Biochemist: The target is a DUF6265 domain-containing protein from Sphingobacterium: MKSALLCIMWLASIASYGQSKLPLFLVGTWKINSTEHYEHWDQLNESTMKGFSYQMKHGQIIVSEYLELTQDKKGITFIASVLNQNKGKDIPFNFVEKKEGYTFENPNHDYPKQIVYTNISKNEVQVTVSDMKQKTSTYRIYKQHLNP

The starting nanobody, numbered sequentially rather than by an antibody scheme, is: QVQLVESGGGLVQPGGSLRLSCAASGFTFSDYFMNWVRQPPGKGLEWVSDINPDGSSKTYADSVEGRFTIIRDNDKKMVYLQMTSLKTEDTAVYYCARGFILKGGESPTDALDYEGQGTQVTVSS

Structural biologist: Every structure and every effect on binding here is computed, not measured.

Biochemist: Would you expect D110S to loosen the binder's hold?

Structural biologist: No, the predicted hold is about the same, so D110 stays. The binder's aspartate hydrogen-bonds to target Q85 and N86, while serine finds no steady partner. Binder D50 and T59 also lose their bonds to target K135. The contacts don't explain why this costs so little.

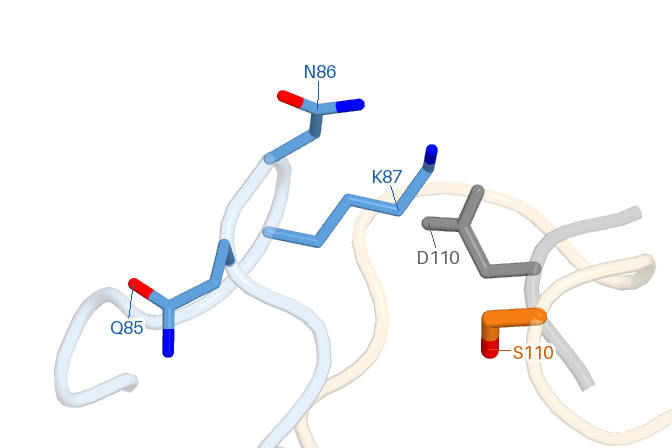
D110S near target Q85, N86 and K87, with the old side chain gray, the new one orange and target residues blue. Dashes in these pictures mark polar contacts in a single prediction; some don't hold up in repeat predictions, and the text doesn't count them.

Biochemist: Would F100N+L102H be preferred over the starting design?

Structural biologist: No, neither is predicted to bind better. The pose changes, and position 100 moves from target H37 and S64 to Y111. L102 lies against target S64, E65 and V82, whereas histidine hydrogen-bonds to E39, E65 and Y117. It looks like an even trade, and neither mutation is kept.

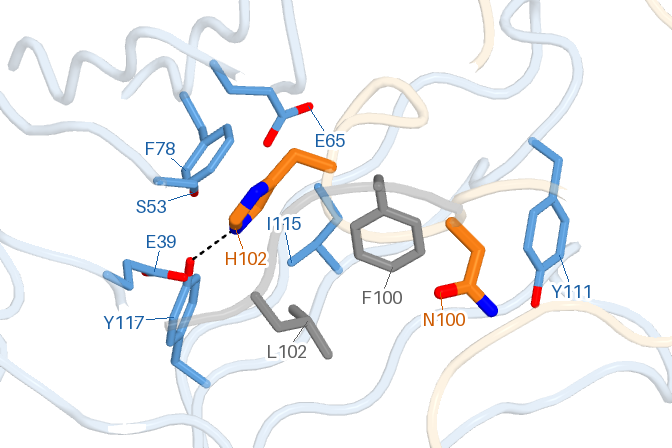
F100N+L102H near target E39, E65, Y111 and Y117, with the old binder laid onto the new pose.

Biochemist: Suppose someone swaps in Y32F+G105L. Is that an upgrade?

Structural biologist: No, a predicted downgrade, with no reliable pose. Beforehand, Y32 grazes target H37 and Q55, and the G105 backbone hydrogen-bonds to target H109. Leucine may crowd that approach, but the lost tyrosine hydroxyl could also matter.

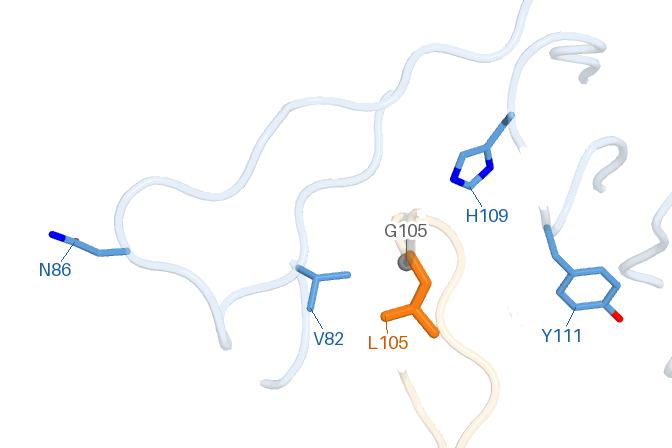
G105L near target V82, N86, H109 and Y111.

Biochemist: Is L102W+G104V expected to strengthen binding?

Structural biologist: No, predicted binding is far weaker, and the binder's placement becomes uncertain. L102 and the G104 backbone both meet target E65 in the starting design. Larger side chains may not fit there, though either mutation could be responsible.

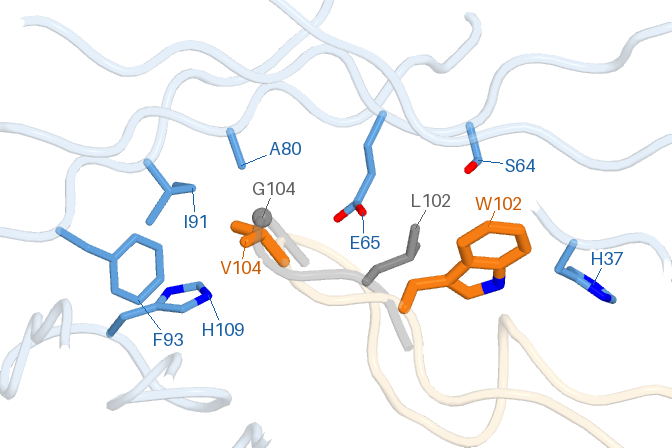
L102W+G104V near target S64, E65, F93 and H109.

Biochemist: Would you expect K103R to loosen the hold?

Structural biologist: No, it tightens the predicted hold greatly, giving the best design so far. Lysine forms a salt bridge with target E39 and hydrogen-bonds to Y139. Arginine bridges both E39 and E65, hydrogen-bonds to Y117, adds a backbone bond to H109 and rests against L67, P112 and I115. Its broad guanidinium group probably suits this acidic pocket by reaching both carboxylates at once.

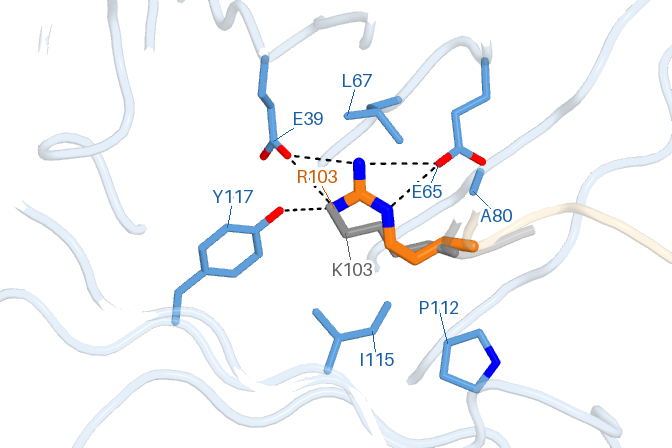
K103R among target E39, E65, L67, P112, I115 and Y117.

Biochemist: With R103 carried forward, would D110S be preferred over the best design so far?

Structural biologist: No, the aspartate version is predicted to bind far better. Binder D110 now only brushes target Q85, while serine hydrogen-bonds to it and other contacts appear, so the contacts don't explain the loss. A mutation that is neutral in one background can be costly in another.

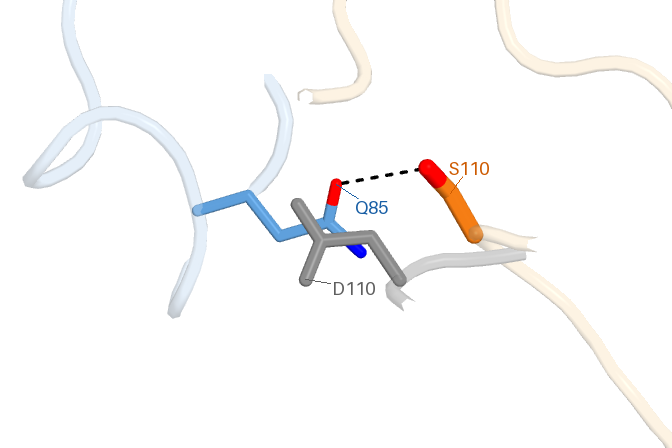
D110S beside target Q85.

Biochemist: Suppose D31Y goes in. Would that be an upgrade?

Structural biologist: No, a large predicted downgrade. D31 sits against the target loop at N33 and T35 and hydrogen-bonds to S34. Tyrosine still touches the loop but loses that bond, suggesting that a short polar partner suits it better than a ring.

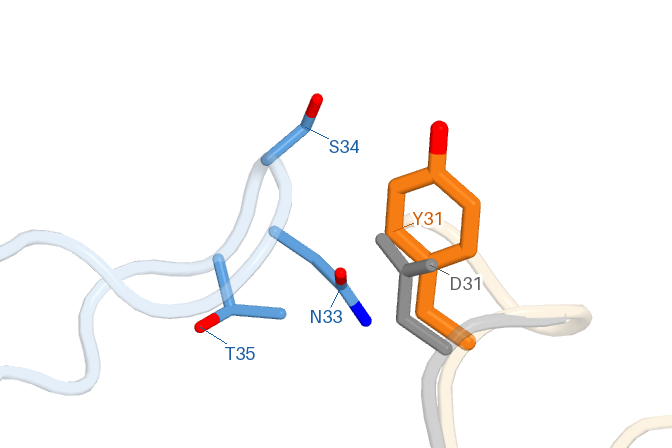
D31Y beside target N33, S34 and T35.

Biochemist: Is N52Q+G104W likely to strengthen predicted binding?

Structural biologist: No, it is predicted to weaken it sharply, leaving no trustworthy pose. Before the change, N52 hydrogen-bonds to the backbone of target T136, and the G104 backbone to target E65. Both variants that replace G104 fare badly, which suggests little room there, but neither isolates that position.

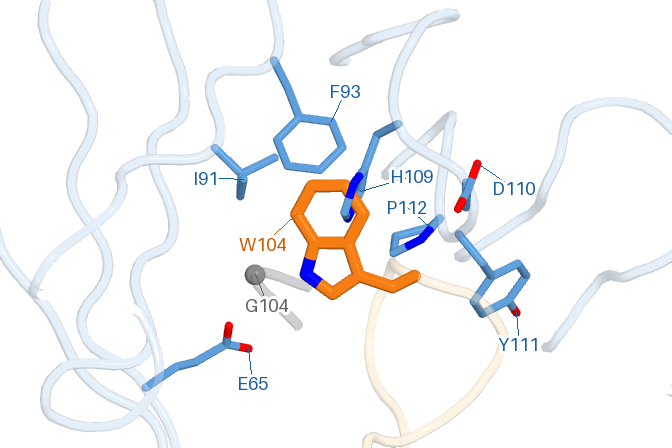
G104W laid onto the earlier design's pose, near target E65, I91, F93 and H109.

Biochemist: Would you expect A111R to loosen the hold?

Structural biologist: No, the modelled hold tightens, and R111 is carried forward. Alanine has no lasting contact. Arginine forms a salt bridge with the target's D110, lies against target Y111 and hydrogen-bonds to its backbone. Those gains apparently outweigh sitting near the positive charge of target K135.

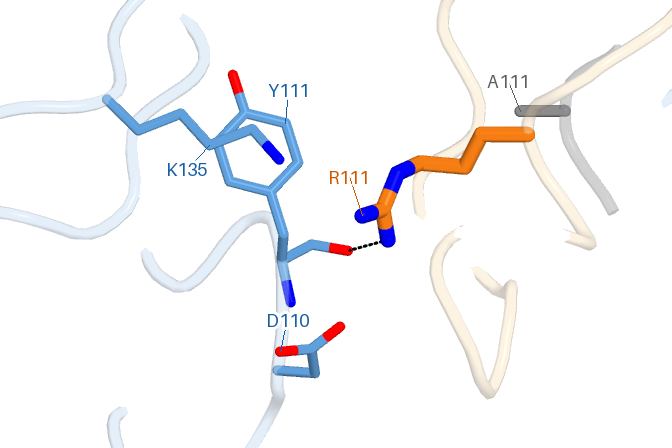
A111R near target D110, Y111 and K135.

Biochemist: Would Y32G be preferred over the best design so far?

Structural biologist: No, keeping tyrosine gives far better predicted binding. Y32 now rests on target T35 and H37 and hydrogen-bonds to H37. Glycine loses all that, and binder D31 and N52 lose hydrogen bonds too, despite new contacts elsewhere. The ring may help seat this whole side of the binder.

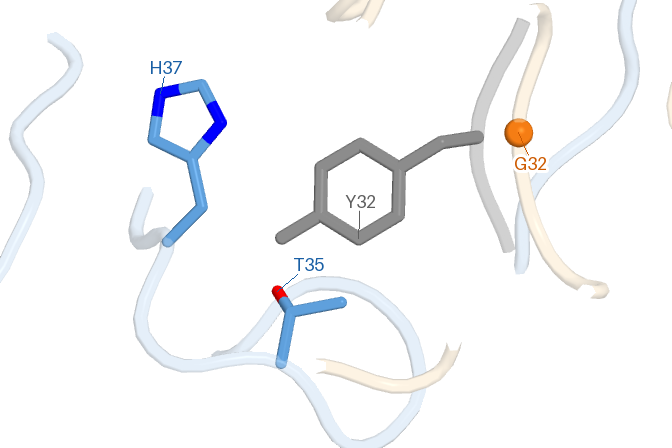
Y32G beside target T35 and H37.

Biochemist: Suppose someone swaps in D113N. An upgrade?

Structural biologist: No, a large predicted downgrade, with no dependable pose. D113 only skims target H37 and Q55, so its contacts don't account for this. Since asparagine is similar in size, the charge may matter, perhaps for the shape of the binder's loop.

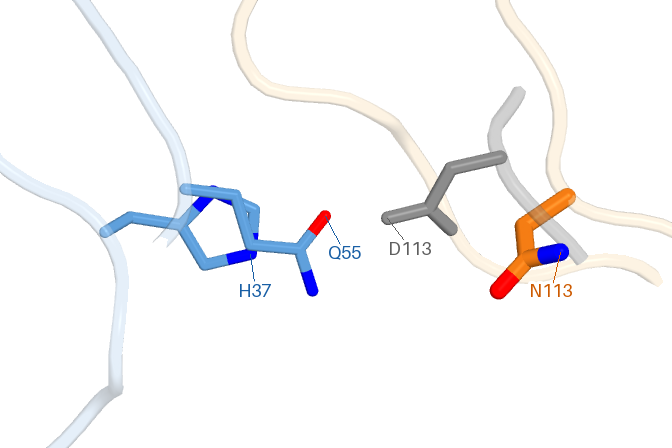
D113N laid onto the earlier design's pose, near target H37 and Q55.

Biochemist: Is Y114W expected to strengthen binding?

Structural biologist: No, computed binding is much weaker. Tyrosine leans on target K57, while tryptophan makes no consistent contact. Binder N52, G105 and R111 also lose contacts with target T136, H109 and Y111, respectively, so the larger ring may disturb the fit more widely.

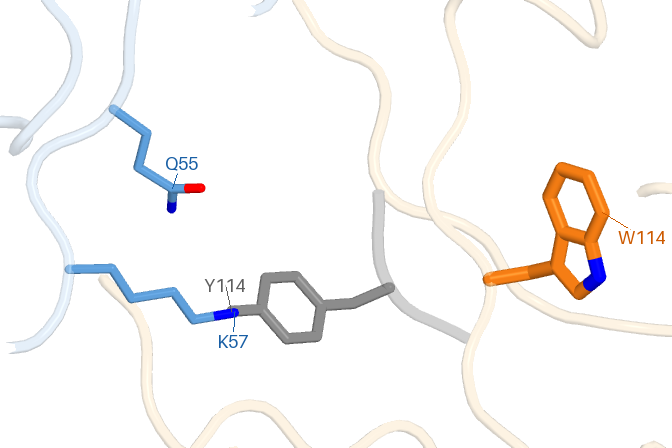
Y114W near target Q55 and K57.

Biochemist: Would you expect E106D to loosen the hold?

Structural biologist: No, the predicted hold is essentially unchanged, and E106 stays. Both side chains touch target K89, and aspartate adds a salt bridge to it. That pairing may only just repay the cost of taking the charges out of water.

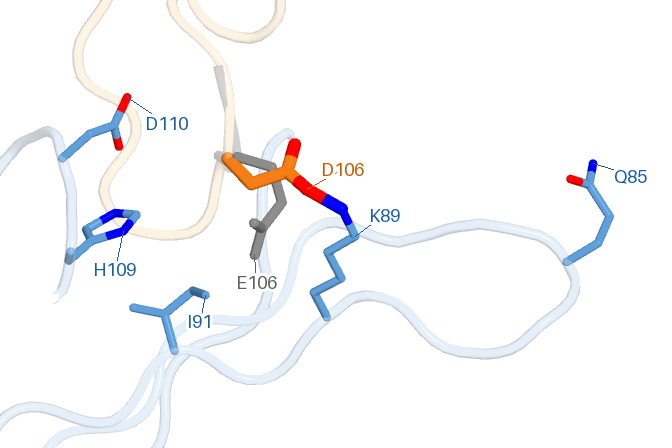
E106D near target Q85, K89 and I91.

Biochemist: Would N52L+E106R be preferred over the best design so far?

Structural biologist: Yes, it is predicted to bind better, and both mutations are kept. Leucine trades the hydrogen bond to target T136 for packing against K135 and T136. R106 still touches target K89 and now hydrogen-bonds to its backbone. Binder F33 gains contact with target Y111, while binder S57 loses its bond to target Q134. Neither mutation can take the credit alone.

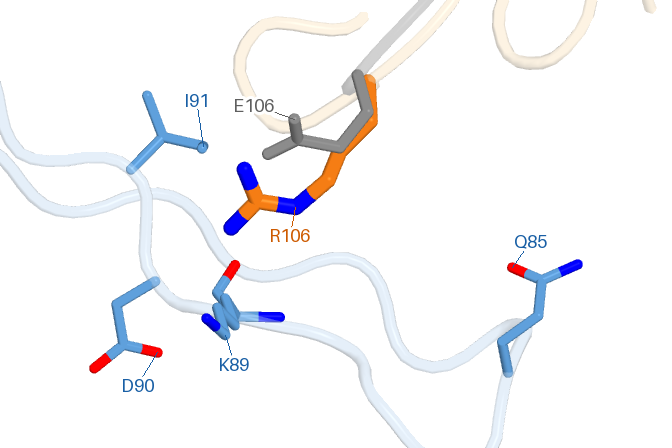
E106R near target Q85, K89, D90 and I91.

Biochemist: Suppose L102Q is added. Would that be an upgrade?

Structural biologist: No, a predicted downgrade. Leucine fits against target S64, E65 and V82. Glutamine keeps the V82 contact and hydrogen-bonds to the S64 backbone, while binder F100 gains contact with S64. These apparently don't make up for leucine's nonpolar packing.

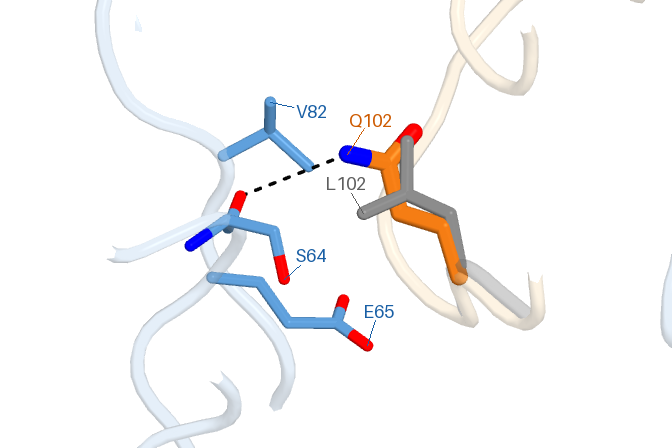
L102Q beside target S64, E65 and V82.

Biochemist: Is L52Y+R98H likely to strengthen predicted binding?

Structural biologist: No, the prediction is far weaker, and no convincing pose emerges. L52 nestles against target K135 and T136, whereas R98 hardly reaches target H37 and Q55. Tyrosine may be too bulky, or arginine may support the binder's loop; this variant can't separate the two.

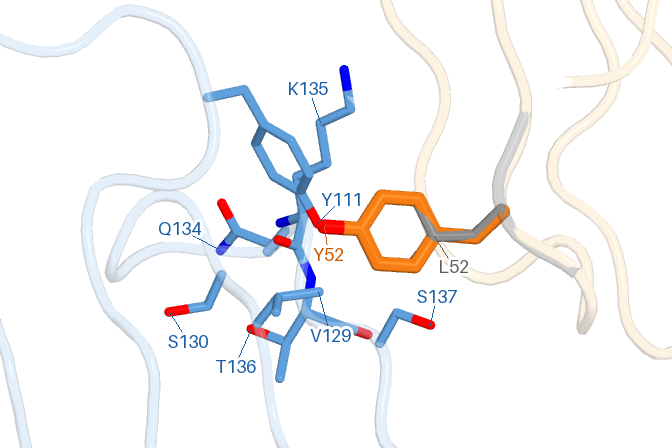
L52Y laid onto the earlier design's pose, near target Y111, K135, T136 and S137.

Biochemist: Which design is best overall?

Structural biologist: The one carrying N52L+K103R+E106R+A111R, which has a confidently modelled interface and is predicted to bind far better than the start: QVQLVESGGGLVQPGGSLRLSCAASGFTFSDYFMNWVRQPPGKGLEWVSDILPDGSSKTYADSVEGRFTIIRDNDKKMVYLQMTSLKTEDTAVYYCARGFILRGGRSPTDRLDYEGQGTQVTVSS

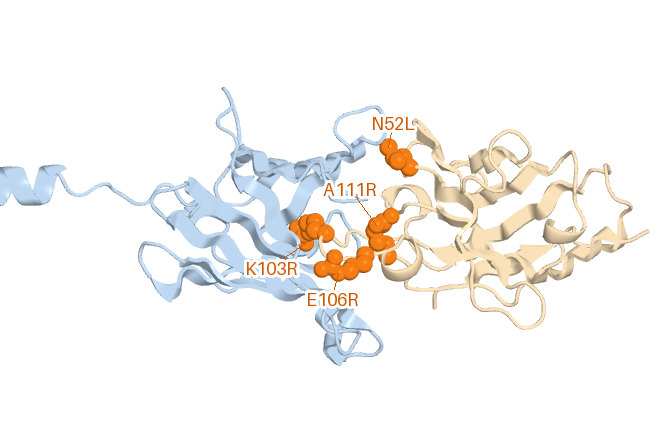
The whole final complex, with the target pale blue, the binder pale orange and the side chains of N52L+K103R+E106R+A111R as orange spheres.

Biochemist: So what does this target want from a binder?

Structural biologist: Above all, the predictions favor arginine at binder position 103, pairing with target E39 and E65. Beside it they favor leucine at 102, and glycines at 104 and 105 whose backbones bond to target E65 and H109, though the case for glycine rests on paired mutations. Arginine at 111 adds contact with target D110 and Y111. Leucine at 52 and arginine at 106 are favored as a pair.

Around that core, they favor keeping binder D31 and Y32 against the target stretch from N33 to H37, D113 by target Q55, and Y114 on target K57. The binder's D110 is also worth keeping once R103 is present.

They disfavor bulk at 104 or 105, glutamine at 102, tyrosine at 31, glycine at 32, asparagine at 113 and tryptophan at 114. An extra hydrogen bond or salt bridge is no guarantee, since several variants gain one and are predicted to bind no better, or worse.